The target is proteasome assembly chaperone 3 from Candidatus Bathyarchaeota.

Target sequence: MAFPKTTSKFIRENGKTFTVYLVEFENAIFSFFFEGESRKIGTMAVATPRTSTSPSSSSLMLGYKNANITRLLSEYLASKFQKIAVSSVFIYLEDDIHTNQILLKLAKSIEIPLT

Starting minibinder sequence: SEREKRRALRRGARRVNETFSDPAERENAIAIVFGLIYMFFPVVAPDASEEDVRELKRGLKRIGVKLARVFFKHAIDSDRALQRFIDLLDELFS

Folding the sequences together gives this model.
């Protein structure tokens, strides 16, 4: 069994650093979004991809803080990679529009596929 | 440490292959087990107490069960696959 491929991206804005660390398996994506230098687990969600016959769906697995963006990122990545996607979000501000836009930009910046 | 993480990944892979013979079930189990191991090592503090580690492992097992319900939803004999996976989680994160 081969180990999964990993990648990371970051965006620096106003002295803050936002990072995504992504691990790609044959059938799933795990992504970890965090602010600053700490590699910490935050709110988590799991999502299934959108298909021609059904929309993407998601559910929270852990936490409440930033739940909406966490579910959105999971749904986005699941549909982008056409795999089950698990996302963790550790961000200091709650429901901040600017931060959410940065997190979406990070998710969009990840190129497919990883092999 | 990185060495401990790699050792955990290798053990997890071995136990998944011993627990499941079906390739799709193996892929599901590997994704969850490796994902949980990747969650564990950045979070555990070097000076964490034994109780803190036990609480973390319990939390990871709960996450693993929730993921398994999603990953194994369409498996042939999904109830059997899920139960085998839960037993594996109990072993790996004991």
């Amino acid at each position: 069994m081969a180990f999964p491929k990993t990648t990371s991206k970051f965006i620096r804005e106003n002295g803050k650093t936002f990072t995504v660390y992504l691990v790609e398996f044959e059938n799933a994506i795990f992504s970890f979004f965090f602010e600053g230098e700490s590699r910490k687990i935050g709110t988590m969600a799991v999502a299934t991809p959108r298909t021609s016959t059904s929309p993407s769906s998601s559910s929270l697995m852990l936490g409440y803080k930033n739940a909406n963006i966490t579910r959105l990122l999971s749904e986005y990545l699941a549909s982008k990679f056409q795999k089950i996607a698990v996302s963790s979000v550790f961000i200091y501000l709650e429901d901040d529009i600017h931060t959410n836009q940065i997190l979406l930009k990070l998710a969009k910046s990840i190129e497919i596929p990883l092999t | 440490s990185e060495r401990e993480k790699r050792r955990a990944l290798r053990r997890g892979a071995r136990r998944v292959n011993e627990t499941f013979s079906d390739p799709a079930e193996r892929e599901n189990a590997i994704a969850i087990v490796f994902g949980l191991i990747y969650m564990f090592f950045p979070v555990v503090a070097p000076d964490a107490s034994e109780e803190d580690v036990r609480e973390l492992k319990r939390g990871l097992k709960r996450i693993g069960v929730k993921l398994a319900r999603v990953f194994f939803k369409h498996a042939i004999d999904s109830d059997r696959a899920l139960q085998r996976f839960i037993d594996l989680l109990d072993e790996l994160f004991s």

Every structure and binding effect described here is computed, not measured.

## Design 1: L9V

Taken alone, the L9V variant is predicted to bind less tightly than the starting design, which remains the running best. L9, in the binder's first helix, rests against target F3. The shorter valine may not reach that ring, though the variant cannot be placed reliably on the target.

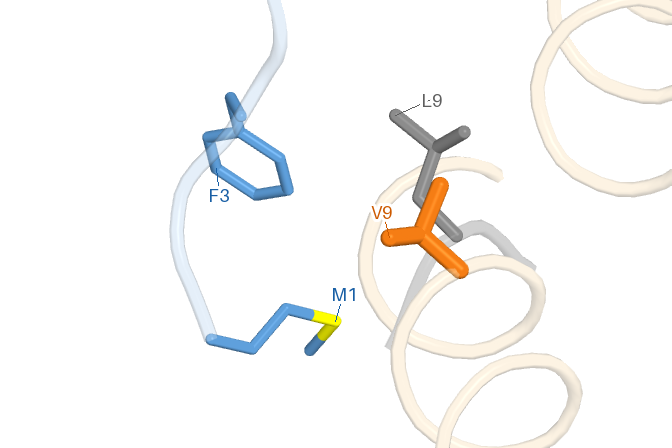
L9V near target M1 and F3, with the old side chain gray, the new one orange and target residues blue. Here and below, any dashes link polar atoms that lie close in one sampled model; the text follows the consensus of the predictions, so the two can differ.

## Design 2: A31Y

The A31Y variant is expected to lose affinity for the target and is dropped. A31, in binder helix 2, sets its methyl group against target F25. Tyrosine's contacts are uncertain, but a spot that suits alanine probably lacks room for a ring.

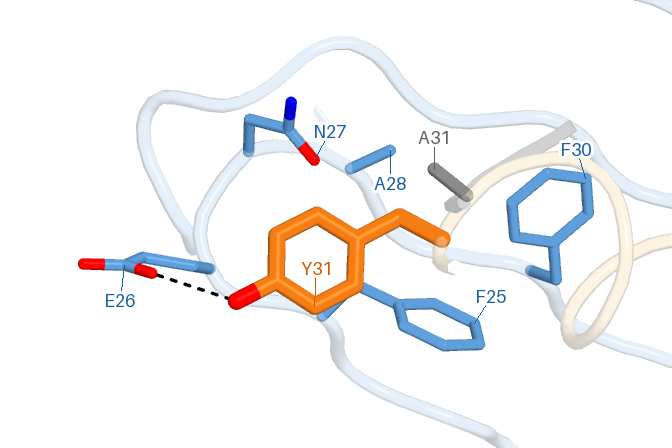
A31Y beside target F25, A28 and F30.

## Design 3: A31W and Y38H

The variant with A31W and Y38H is modelled to show weaker binding than the running best, so neither swap stays. On helix 2, A31 meets target F25 and Y38 covers target P4 and V23. With no dependable model of the new complex, crowding by tryptophan and poorer coverage by the smaller, more polar histidine are both plausible.

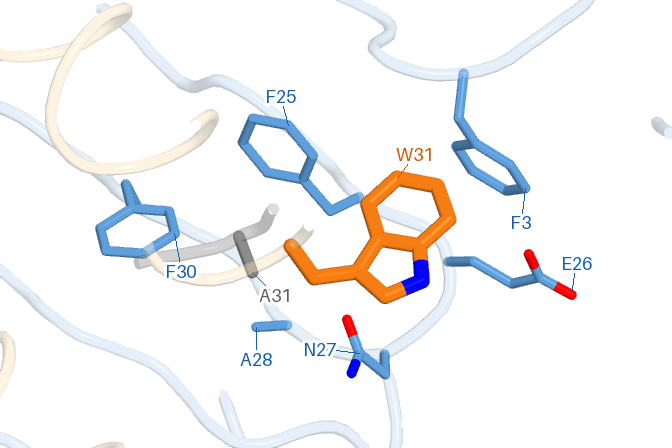
A31W beside target F3, F25, A28 and F30.

## Design 4: P42L and V43T

Introduced into the binder, P42L and V43T improve the predicted affinity, and both enter the running best. In helix 2, P42 only grazes target R39, whereas leucine lies against both R39 and F32. Threonine keeps valine's contact with target I41. The added nonpolar packing, perhaps helped by removing a proline from the helix, could explain the gain, but the swaps are not tested separately.

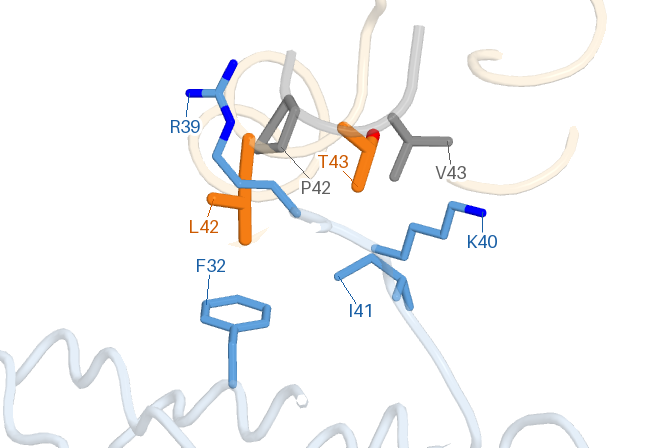
P42L and V43T with target F32, R39, K40 and I41.

## Design 5: R6L and F71I

R6L and F71I leave the design a weaker binder in the prediction, and both are discarded. R6 in helix 1 leans on target F3, while F71 in helix 3 sits against target A28 and I84. Isoleucine may fill that nonpolar patch less well than a ring, or leucine may lack arginine's reach. The variant's position is too uncertain to tell.

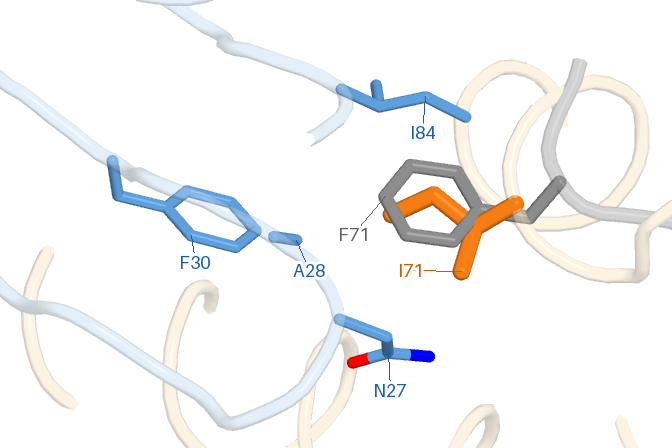
F71I near target A28, F30 and I84.

## Design 6: I32L, M39Y and L42H

Taken together, I32L, M39Y and L42H are predicted to loosen binding, so the running best stands. All lie in helix 2: I32 brushes target F30, M39 nestles among target F30, F32 and M44, and L42 meets target F32 and R39. The new contacts are unresolved. A rigid tyrosine may fit worse than flexible methionine, and histidine makes a greasy contact more polar, but no single swap can be blamed.

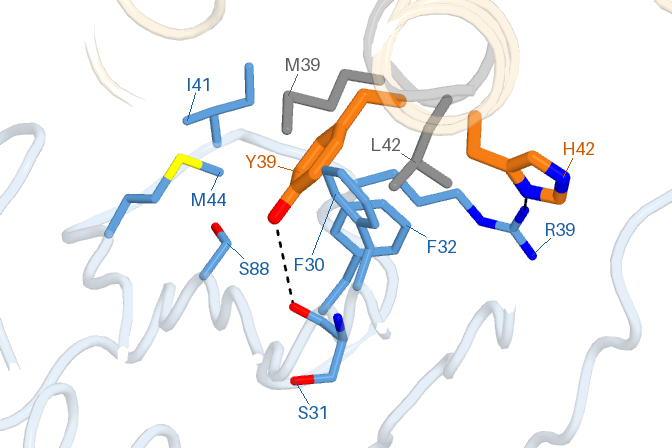
M39Y and L42H among target F30, F32, R39, I41 and M44.

## Design 7: L9I and L42K

The variant with L9I and L42K is expected to lose a great deal of affinity and is set aside. It alters the leucines facing target F3 from helix 1 and target F32 and R39 from helix 2, and yields no trustworthy complex. Lysine would bring a positive charge near target R39, while isoleucine, branched near the backbone like the earlier valine, may suit target F3 poorly.

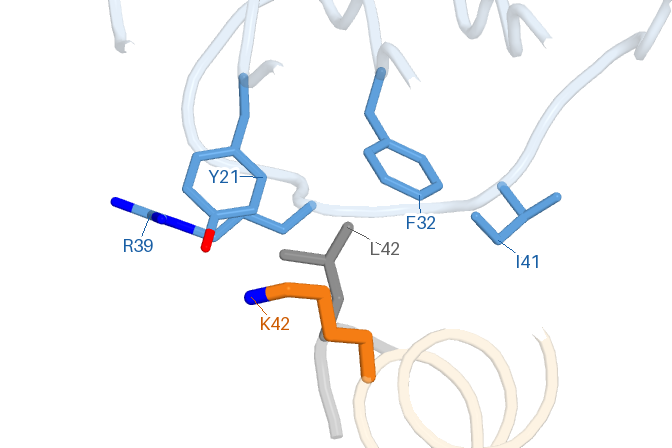
L42K near target Y21, F32, R39 and I41.

## Design 8: Y38K and L42M

The variant with Y38K and L42M is modelled to show much weaker binding than the running best and is not kept. Lysine removes the helix 2 ring that covers target P4 and V23, probably leaving a charge on a nonpolar surface. Methionine is chemically a milder change opposite target F32 and R39, but its share of the loss is unknown, as are the new contacts.

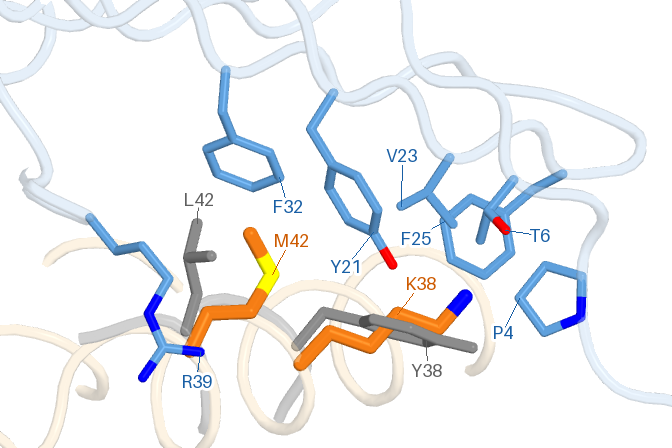
L42M and Y38K laid onto the earlier design's pose, near target P4, V23, F32 and R39.

## Design 9: I63V and F71V

Introduced together, I63V and F71V severely compromise the predicted affinity, and the running best is unchanged. In helix 3, I63 touches target M44, and F71 touches target A28 and I84. Both valines are smaller than the residues they replace and may leave gaps, although no reliable structure confirms this.

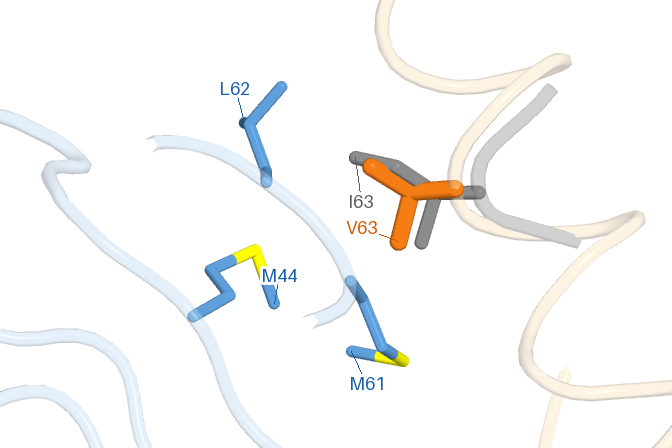
I63V near target M44, M61 and L62.

## Design 10: F34D

F34D leaves the design a far weaker binder by prediction and is rejected. The ring of F34, in helix 2, lies against target M1, P4 and F25. The variant has no well-defined placement, but a short, charged aspartate would likely forfeit that packing and be costly to bury among nonpolar side chains.

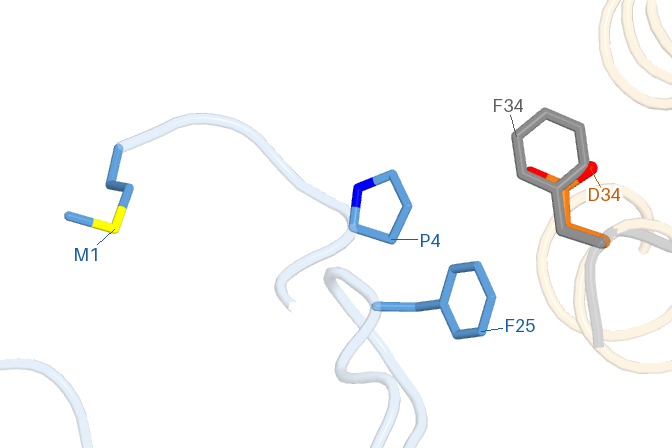
F34D beside target M1, P4 and F25.

## Design 11: I63M

Taken alone, the I63M variant is predicted to bind less tightly than the running best, so isoleucine stays. Methionine keeps the helix 3 contact with target M44, and binder Y38 gains one with target T6. The contacts therefore do not explain the loss, though holding a more flexible side chain still may carry a cost.

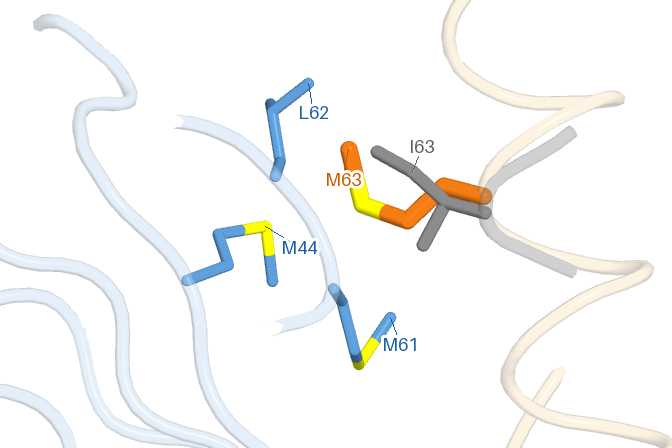
I63M near target M44, M61 and L62.

## Design 12: T43I

The T43I variant is expected to lose affinity and is dropped. T43, in helix 2, sits against target I41, and where isoleucine would settle is unclear. Its greater bulk may be the problem, since a greasier residue helps only if it fits.

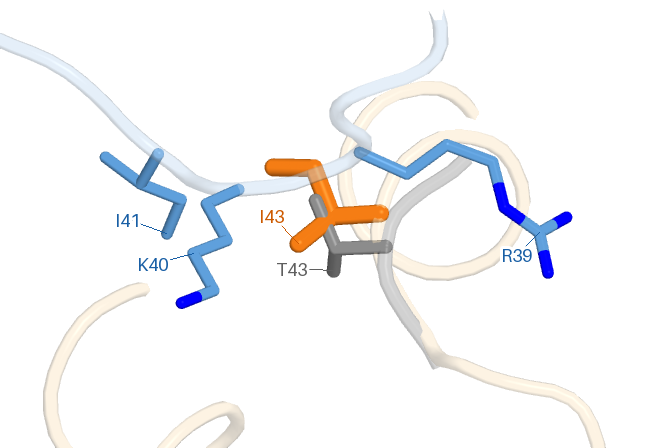
T43I beside target R39, K40 and I41.

## Design 13: G59L

The G59L variant is modelled to show much stronger binding than the running best and replaces it. Glycine at this helix 3 position has no lasting contact with the target, whereas leucine reaches target L62. Binder Y38 also picks up target T6, but that happened with I63M without a net benefit. The likelier cause is the new hydrophobic contact, perhaps with a steadier helix once glycine is gone.

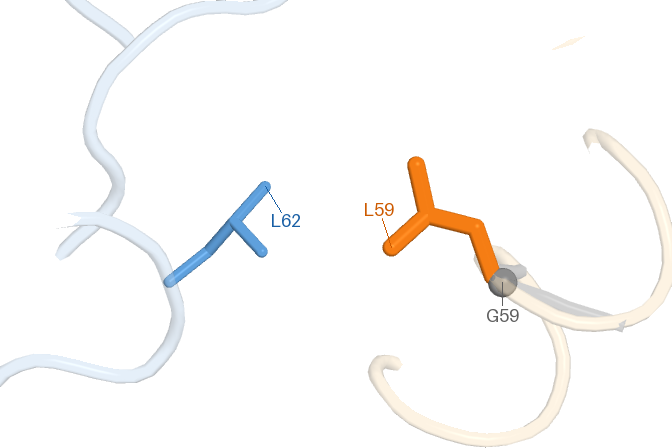
G59L with target L62.

## Design 14: L42P and T43V

Introduced into the running best, L42P and T43V sharply reduce the predicted affinity, so L42 and T43 stay. These swaps restore the starting residues in helix 2. Proline gives up target F32 and only skims target R39, while valine keeps target I41 but loses threonine's contact with target K40. This supports the value of the pair, again without separating its members.

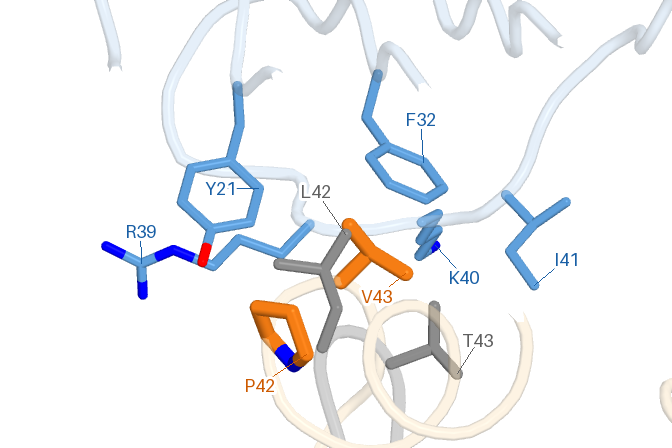
T43V and L42P with target F32, R39, K40 and I41.

## Design 15: A31W and I63W

A31W and I63W leave the design a much weaker binder in the prediction, and neither is kept. A31 in helix 2 faces target F25, and I63 in helix 3 faces target M44. The new arrangement is uncertain, but tryptophan could overfill either site. Every design with a ring at binder position 31 has fared worse.

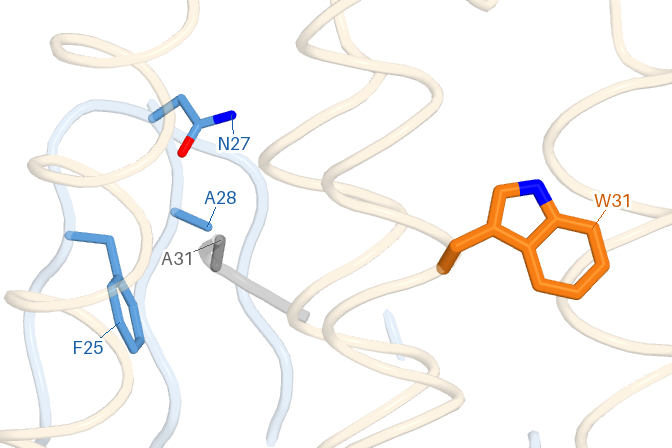
A31W laid onto the earlier design's pose, near target F25, N27 and A28.

## Design 16: S21D and F34L

Taken together, S21D and F34L are predicted to tighten binding, and both join the running best. Binder position 21, in a loop, makes no persistent target contact with either side chain. In helix 2, leucine keeps the contact of F34 with target F25 but loses target P4, while binder R10 gains target F3. Neither swap can be credited alone, but position 34 evidently accepts a smaller residue that, unlike aspartate, is nonpolar.

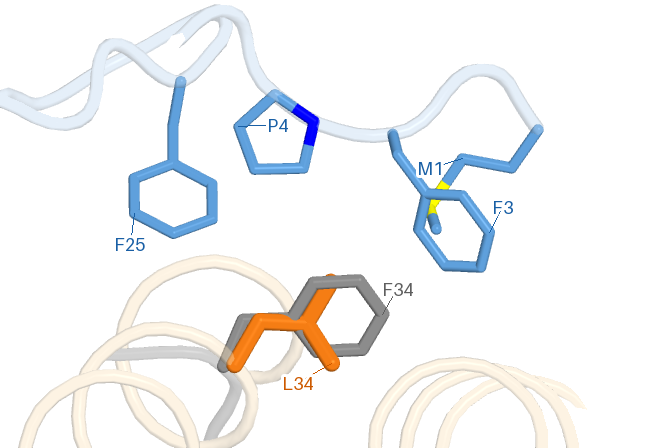
F34L near target M1, F3, P4 and F25.

## Design 17: R84K

The R84K variant is expected to gain affinity and becomes the running best. The swap keeps a positive charge in helix 4, where neither side chain steadily engages the target, and binder R10 loses its contact with target F3. The contacts do not account for the gain.

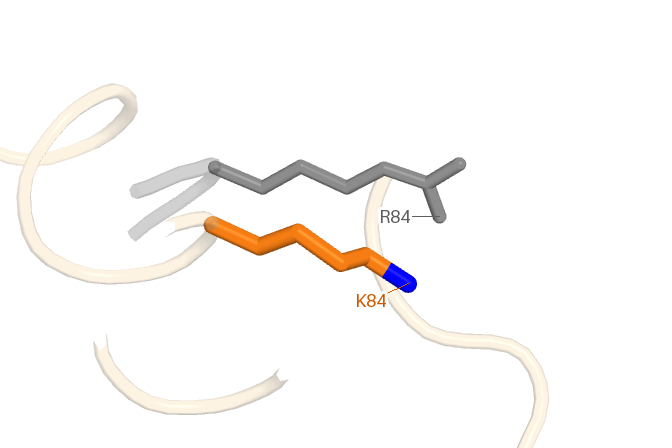
R84K, with no target residue close enough to be drawn.

## Design 18: A13E, I76P and F85L

The variant with A13E, I76P and F85L is modelled to show stronger binding than the running best, and all three swaps are kept. A13 in helix 1 lightly brushes target M1, whereas glutamate finds no regular partner. Binder positions 76, in a loop, and 85, in helix 4, have no stable target contact before or after. An effect on the binder's own fold is possible, but the contacts offer no explanation.

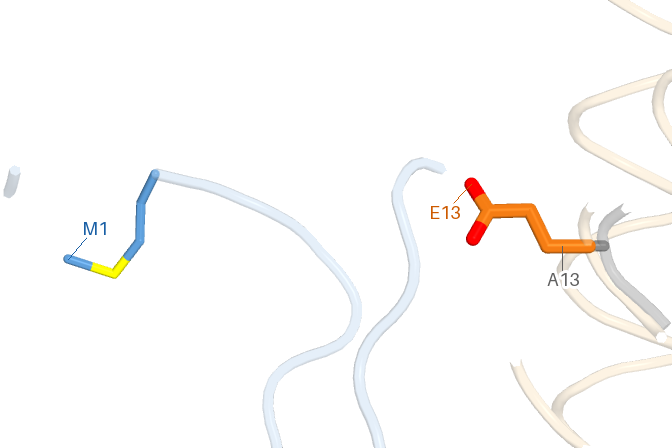
A13E near target M1.

## The final design

Design 18 is the overall best, with this sequence: SEREKRRALRRGERRVNETFDDPAERENAIAIVLGLIYMFFLTVAPDASEEDVRELKRLLKRIGVKLARVFFKHAPDSDRALQKLIDLLDELFS

It carries A13E, S21D, F34L, P42L, V43T, G59L, I76P, R84K and F85L. Its predicted binding is far stronger than that of the starting design, and its interface is modelled with confidence.

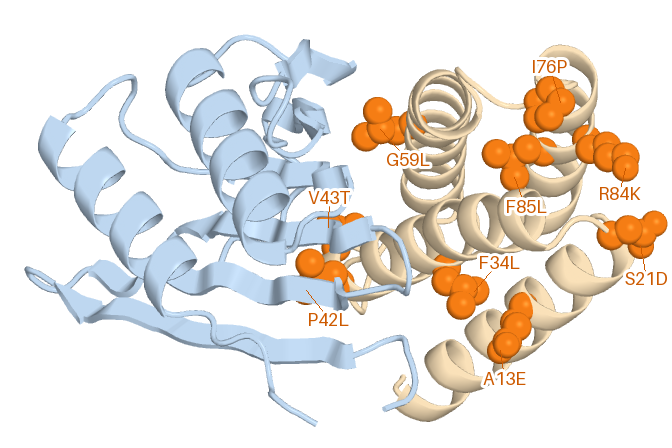
The final complex, with the target pale blue, the binder pale orange and side chains that differ from the start as orange spheres.

## What this target wants

The predictions favor a largely nonpolar face on binder helices 2 and 3, laid across the target's strands and neighboring loops. On helix 2, they favor a small A31 and a hydrophobic residue at 34 against target F25, the Y38 ring over target P4, T6, V23 and F25, and a flexible M39 among target F32, I41 and M44. Binder L42 and T43 are favored as a pair, together covering target Y21, F32, R39 and K40.

On helix 3, leucine at 59 against target L62 gives the largest predicted gain from a single swap. Binder I63 meets target I41 and M44, binder L67 meets target F30, M61 and V86, binder V70 meets target V46, and the binder's F71 ring meets target A28 and I84. Hydrogen bonds run from binder N28 to target N27 and from binder K66 to the backbone of target M61. Binder positions 28, 66, 67 and 70 are never varied, so their preferences are untested.

Single swaps argue against valine at binder position 9, a ring at 31, aspartate at 34, isoleucine at 43 and methionine at 63. Combined swaps suggest, less directly, avoiding lysine or histidine at 38 and 42, proline at 42, tyrosine at 39, a change of size at 63 and smaller side chains at 71. Overall, the predictions favor keeping the existing nonpolar contacts closely fitted and extending them where the binder falls short of a hydrophobic target residue.